The target is a SnoaL-like domain-containing protein from Micromonosporaceae.

Target sequence: MKAAVGAYRGMWDAYMRVLVAPDPDSPELARYATADALQTLRNGVRQVRDQGLKGEGKFVLSPHVTELAPASTPTKIEIKDCVNTAKSRIVRASPGPAYSDKPGGPSLCLATVERQTDGSWKVTSFGLHEVGTCA

Starting binder sequence: GKEDLKEKLKGLLKFVEKEGSIDFWLFKRTIPFMREELGAEDEDVKKAIEEGQEFMKSPKNPERKEKAIKILKKLIKRLE

Predicted structure:
């Protein structure tokens, strides 16, 4: 359970690290994510790069496990999280006119984390909801 | 301003058309600008938020892609 939540936290940390010099092919994105989750991260990083942008800062997380499968020796967990992007920002990758940005806020994230055949844990899917949906 | 919001929306639209997706972080960071420039209760702003969110949930769904494109184009036109 701690390792699976650690993979979830690691995914967001890797996403933000990669966005400092956005590279959608960075192997760091695959360290904690696979399947649909990895594709989502790669597409997002590609868009930030293609628009000449980069990221700074971090996301503030408050994840908790909502389900284990199977209960006694889980290979899959479901996470509910409030992902707060207020301590992050989007900026131009090169000198030039400033990119207008405003602090983000908390958003509900529902994620699935699965144990891999090598024993590691990776996020297989996640979805973010509208700002203000953390209840 | 309105020109800044237009640039952001064009970036989103271009990527939807070219790659069939929207980055969740860029999208969420655009929402406050839509609300500020066009109004938080504006029906097209509300629709853009909803359709963008639904598209991100099902990016392979061509109906969701077309609805996202349509509302982004409508907002861009309103800013011209």
């Amino acid at each position: 359970m701690k390792a699976a939540v650690g993979a979830y936290r690691g995914m967001w940390d890797a996403y933000m690290r990669v966005l400092v010099a956005p590279d959608p092919d960075s192997p760091e994105l695959a360290r904690y994510a696979t399947a649909d989750a990895l594709q989502t991260l790669r597409n997002g990083v590609r868009q930030v790069r293609d628009q000449g942008l980069k990221g700074e800062g971090k996301f503030v997380l408050s994840p908790h496990v909502t389900e284990l499968a199977p209960a006694s020796t889980p290979t899959k967990i479901e996470i509910k999280d409030c992902v707060n992007t207020a301590k992050s920002r989007i900026v131009r990758a090169s000198p030039g006119p400033a990119y207008s940005d405003k602090p983000g806020g908390p958003s509900l994230c529902l994620a699935t984390v699965e144990r891999q055949t090598d024993g590691s844990w990776k996020v297989t899917s996640f979805g973010l909801h509208e700002v203000g949906t953390c209840a | 301003g309105k020109e800044d919001l237009k640039e952001k929306l064009k970036g989103l639209l271009k990527f939807v058309e070219k790659e069939g997706s929207i980055d969740f972080w860029l999208f969420k960071r655009t929402i406050p600008f839509m609300r500020e420039e066009l109004g938080a209760e504006d029906e097209d702003v509300k629709k853009a938020i909803e359709e963008g969110q639904e598209f991100m949930k099902s990016p392979k769904n061509p109906e969701r892609k077309e609805k996202a494109i349509k509302i982004l184009k409508k907002l861009i036109k309103r800013l011209e």

Every structure and binding outcome here is a computed prediction, not a measurement.

## Round 1: D4F

If you tried D4F in the binder, what would you anticipate for binding?

Result: A large predicted decline. Asp4, in the binder's first helix, hydrogen-bonds to the target's Ser100. Phenylalanine's side chain cannot make that bond, which may explain why no reliable complex emerges.

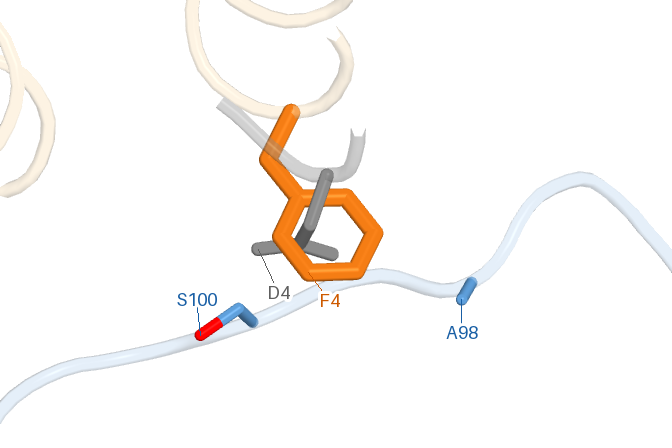
D4F beside target Ala98 and Ser100, with the old side chain gray, the new one orange and target residues blue. Only one of the repeated predictions is pictured each time, with dashes for its possible hydrogen bonds; only those that persist from model to model count as bonds in the text.

## Round 2: L26M

Is binding preserved in the L26M variant?

Result: No, predicted binding is reduced. Leu26, in the binder's second helix, rests against target Gln47, Val48 and Ile90. Methionine trades Ile90 for Gln51 and Leu53, and its flexible chain may fit less snugly.

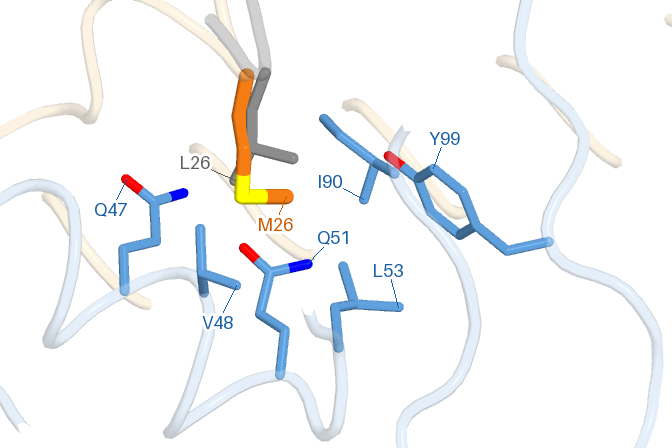
L26M among target Gln47, Val48, Gln51, Leu53 and Ile90.

## Round 3: F33N

Does F33N loosen the binder's hold on the target?

Result: Yes, the predicted hold is much weaker, with no dependable pose. Phe33, in the second helix, lies against the target loop Ser100–Lys102. Small, polar asparagine probably cannot replace the ring's broad surface.

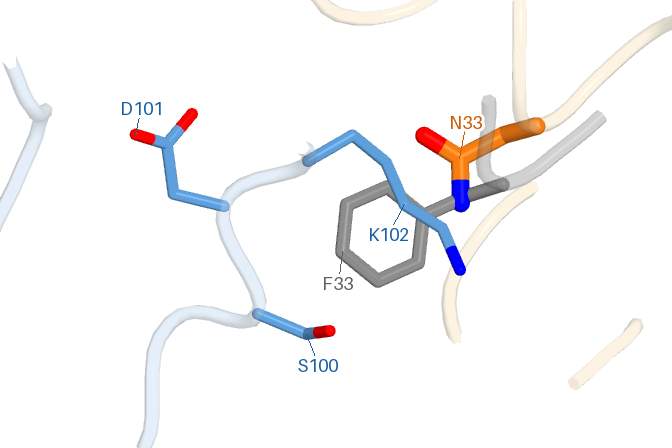
F33N beside target Ser100, Asp101 and Lys102.

## Round 4: F15E and L26A

Where does F15E with L26A belong: stronger binder, weaker binder or no change?

Result: A much weaker binder, by prediction, and its placement is uncertain. Binder Phe15, in the first helix, covers target Arg46 and Gln47, while Leu26 meets Gln47, Val48 and Ile90. Both substitutions remove hydrophobic surface, so either could be responsible.

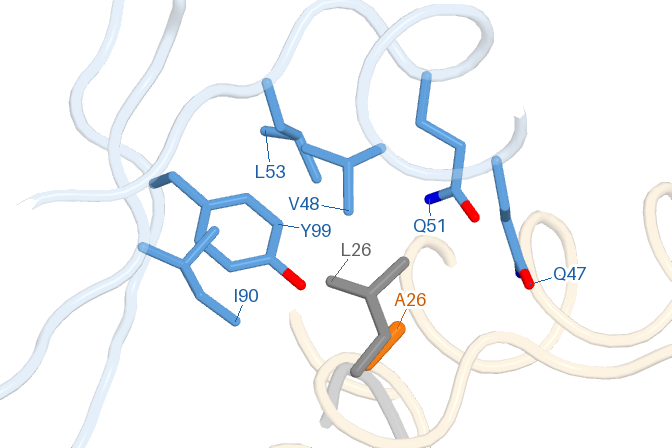
L26A, laid onto the earlier design's pose, near target Gln47, Val48 and Ile90.

## Round 5: D4T and P32F

What would you expect from combining D4T and P32F?

Result: A steep drop in predicted binding, with no convincing complex. Threonine may miss Asp4's bond to target Ser100. Binder Pro32 only grazes target Lys102, and a bulky ring there might crowd the loop. The two effects cannot be separated.

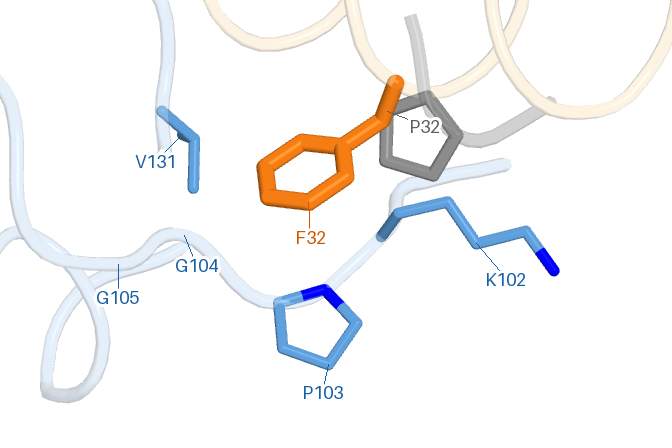
P32F beside target Lys102, Pro103, Gly104, Gly105 and Val131.

## Round 6: E36Y

Does binding survive E36Y?

Result: It is predicted to fall sharply, leaving no trustworthy pose. Glu36, in the binder's second helix, forms a salt bridge with target Lys102. Tyrosine is neutral, so losing that charge pair is the likely cause.

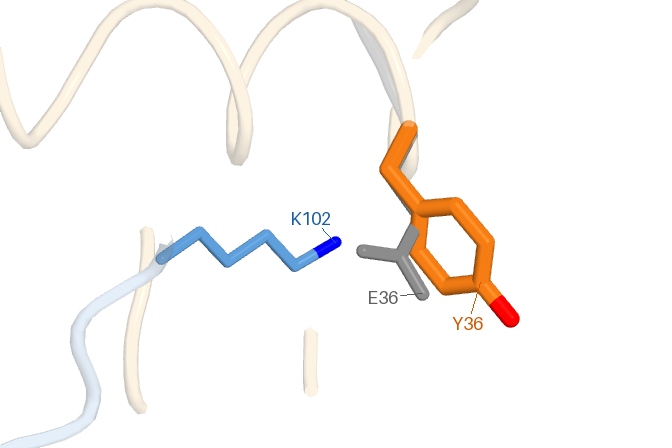
E36Y, laid onto the earlier design's pose, beside target Lys102.

## Round 7: F33R

Does F33R reduce the binder's grip?

Result: Yes, the modelled grip is far weaker, and the binder finds no reliable position. Arginine might seem a partner for target Asp101, but Lys102 is also close. Together with F33N, this suggests the loop prefers an aromatic ring.

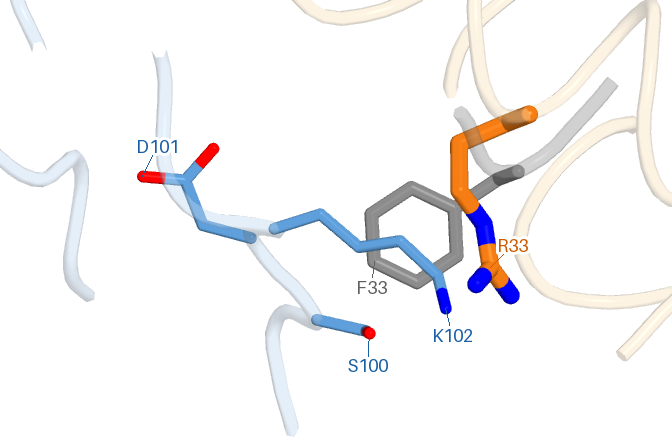
F33R beside target Ser100, Asp101 and Lys102.

## Round 8: F33Y

Is the F33Y variant a stronger binder, a weaker one or unchanged?

Result: A weaker binder, as computed, though the loss is milder than with asparagine or arginine. Tyrosine keeps the packing against target Ser100 and Lys102 and adds hydrogen bonds to the backbone of Asp101 and Lys102. Those bonds may not repay the cost of taking its hydroxyl out of water.

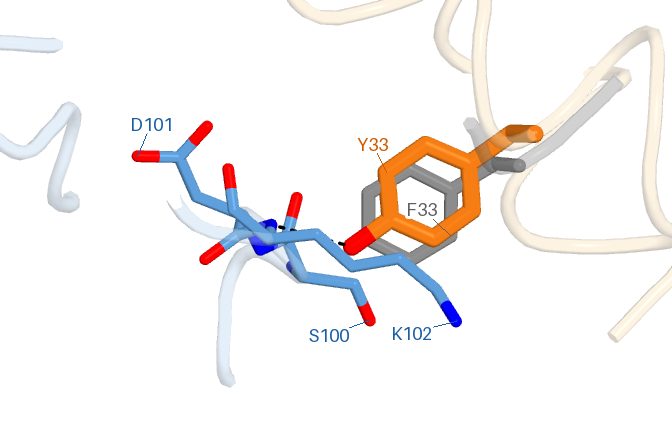
F33Y against target Ser100, Asp101 and Lys102.

## Round 9: D23G

What would you anticipate from D23G?

Result: A large predicted improvement. Asp23, in the loop before the binder's second helix, hydrogen-bonds to target Tyr15 and Gln47 and presses against Gly44. Glycine only brushes Asn43 and Gln47. Elsewhere, binder Phe15 gains contact with target Asn43, and Glu19 with Arg46, although a salt bridge from Glu7 to target Arg92 disappears.

Removing a partly buried charge, or freeing the loop's backbone, may let the binder settle better. D23G is carried forward into the best design so far.

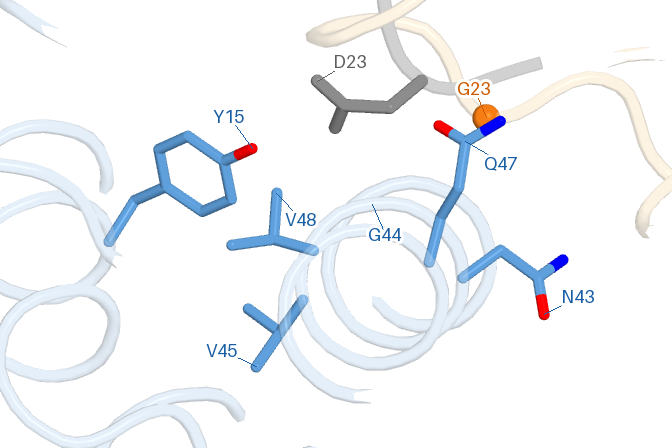
D23G near target Tyr15, Asn43, Gly44 and Gln47.

## Round 10: K8H and F15M

Is binding maintained when K8H joins F15M?

Result: No, predicted binding is greatly reduced. Lys8, in the binder's first helix, hydrogen-bonds to target Tyr99 and Ser100. Histidine touches Tyr99 but keeps only the bond to Ser100's backbone. Met15 meets the same target residues as Phe15, though without a flat ring. Either change could account for the loss.

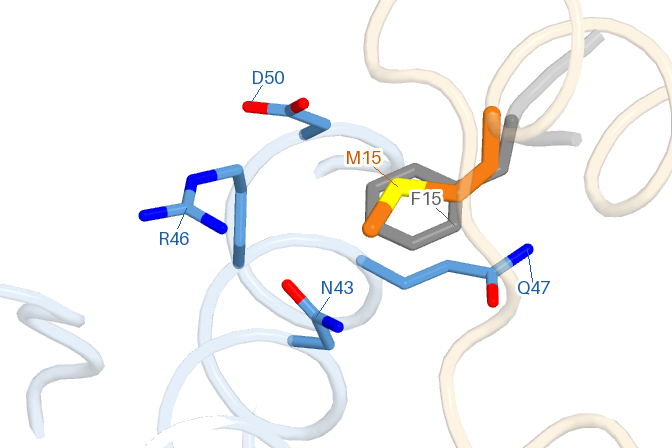
F15M against target Asn43, Arg46, Gln47 and Asp50.

## Round 11: K8Y

Does K8Y weaken the hold on the target?

Result: Yes, the expected hold is far weaker, and no credible pose remains. Like histidine, tyrosine replaces a flexible, charged chain with a ring, which probably cannot reproduce lysine's bonds to target Tyr99 and Ser100.

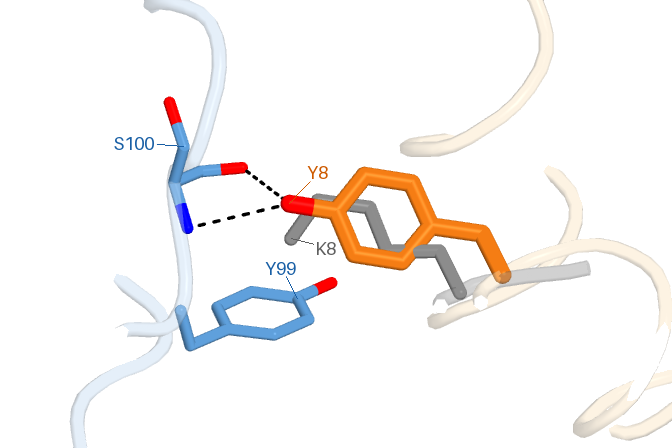
K8Y beside target Tyr99 and Ser100.

## Round 12: E19L

How would you sort E19L: stronger, weaker or no change?

Result: Much weaker in the prediction. Glu19, in the binder's first helix, rests on target Arg46 near the like-charged Asp50. Leucine keeps the packing and removes that repulsion, while binder Lys8 loses a bond to target Ser100. Attraction to Arg46 may matter more than the repulsion, but the contacts do not fully explain so large a drop.

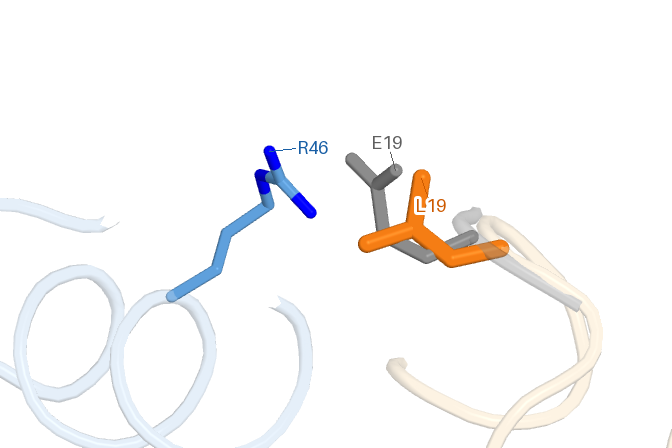
E19L beside target Arg46.

## Round 13: R35E and E36L

If you tried R35E with E36L, what would you expect?

Result: A severe predicted decline, with no well-defined complex. Binder Arg35 pairs with target Glu130, and binder Glu36 with target Lys102. The substitutions remove both salt bridges and could set two negative charges against each other. Their separate contributions are unknown.

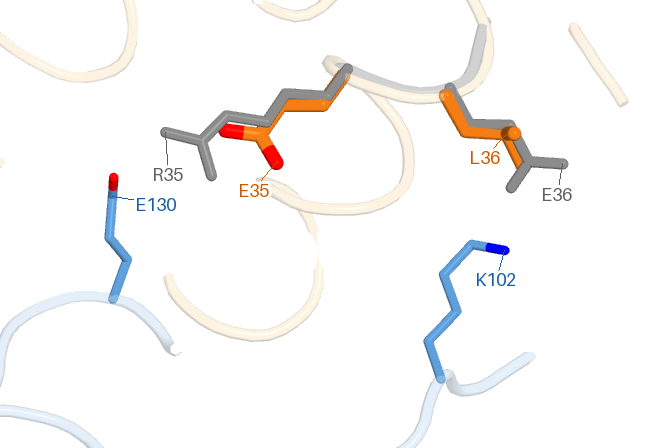
R35E and E36L, laid onto the earlier design's pose, near target Lys102 and Glu130.

## Round 14: G11N

Does the G11N variant retain binding?

Result: Yes, and predicted binding improves. Gly11, in the binder's first helix, scarcely reaches target Gln51. Asparagine packs against it, plausibly filling a gap with a compatible polar group, even as binder Leu26 loses contact with target Gln51 and Leu53. G11N joins the best design so far.

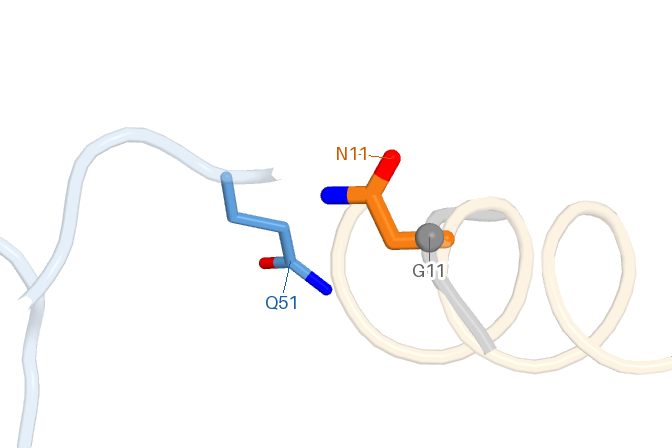
G11N beside target Gln51.

## Round 15: F24M

Does F24M make the hold less firm?

Result: Yes, the computed hold is much reduced. Phe24, at the start of the binder's second helix, sits in a pocket lined by target Trp12, Tyr15, Thr40, Leu41, Gly44, Phe126 and Leu128. Methionine loses Leu41 and Gly44, and probably fills this aromatic-rich space less well.

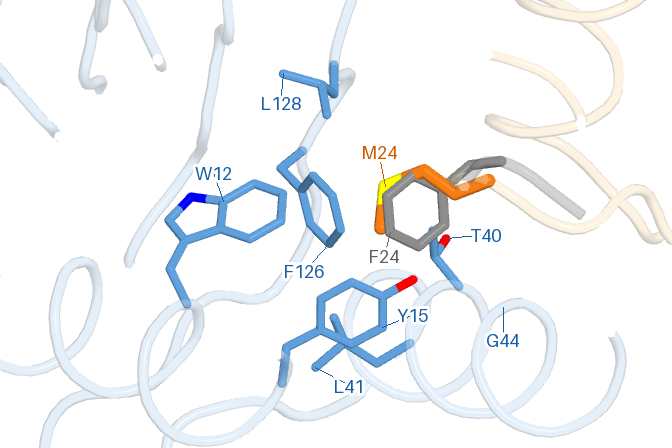
F24M among target Trp12, Tyr15, Thr40, Leu41, Gly44, Phe126 and Leu128.

## Round 16: W25Q and L26Y

Which bin suits W25Q with L26Y: stronger, weaker or no change?

Result: A stronger predicted binder. Binder Trp25 contacts target Tyr15, Phe59, Thr85, Ile90 and Leu128. Glutamine keeps Tyr15 and Ile90 and adds a hydrogen bond to Tyr15. Binder Tyr26 gives up target Val48 and Ile90 for Gln51, Leu53 and Tyr99, while keeping Gln47.

The smaller residue may make room for its larger neighbor, but neither substitution can be credited alone. Both are kept.

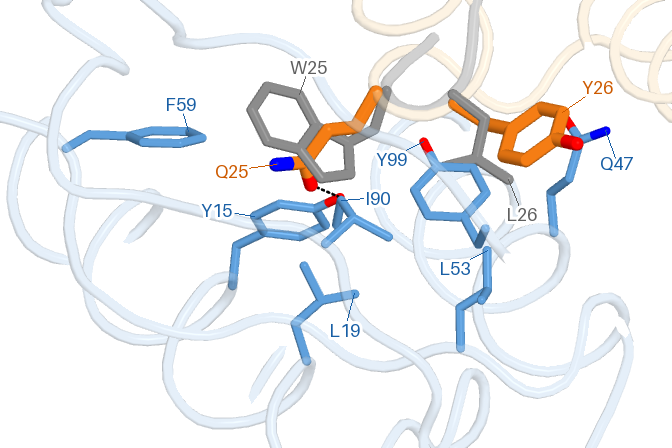
W25Q and L26Y among target Tyr15, Gln47, Leu53, Phe59, Ile90 and Tyr99.

## What this target wants

The best design overall combines G11N, D23G, W25Q and L26Y. It has a confidently modelled interface and is predicted to bind far better than the starting binder.

Final binder sequence: GKEDLKEKLKNLLKFVEKEGSIGFQYFKRTIPFMREELGAEDEDVKKAIEEGQEFMKSPKNPERKEKAIKILKKLIKRLE

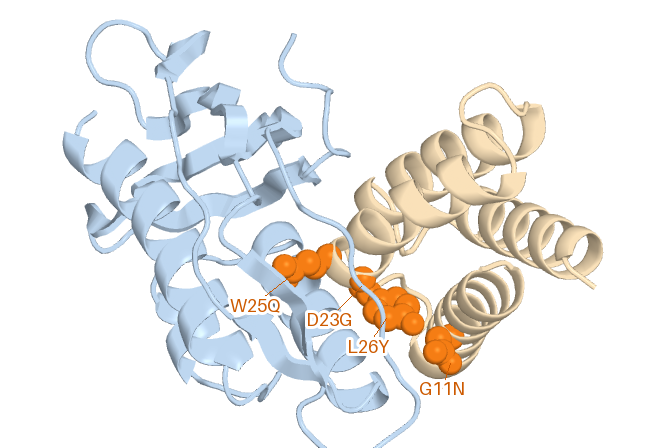
The final complex, with the target pale blue, the binder pale orange and the side chains that differ from the start as orange spheres.

The predictions favor phenylalanine at binder position 24, filling the target's aromatic pocket, and at 33, against the Ser100–Lys102 loop. Near the target helix bearing Gln47 and Gln51, they favor glycine at 23, asparagine at 11, and Gln25 paired with Tyr26.

Around these, they favor keeping the binder's charged residues: Asp4 and Lys8 for target Ser100, Glu19 for Arg46, and Glu36 for Lys102. Binder Phe15, Pro32 and Arg35 also seem worth retaining, though each is changed only in a pair.

The predictions argue against swapping these charged residues for aromatic or hydrophobic ones, restoring aspartate at 23, placing methionine at 24 or 26, and adding polarity at 33. They also caution against judging by contacts alone, since Tyr33 adds hydrogen bonds and fares worse, while Gly23 gives them up and fares far better.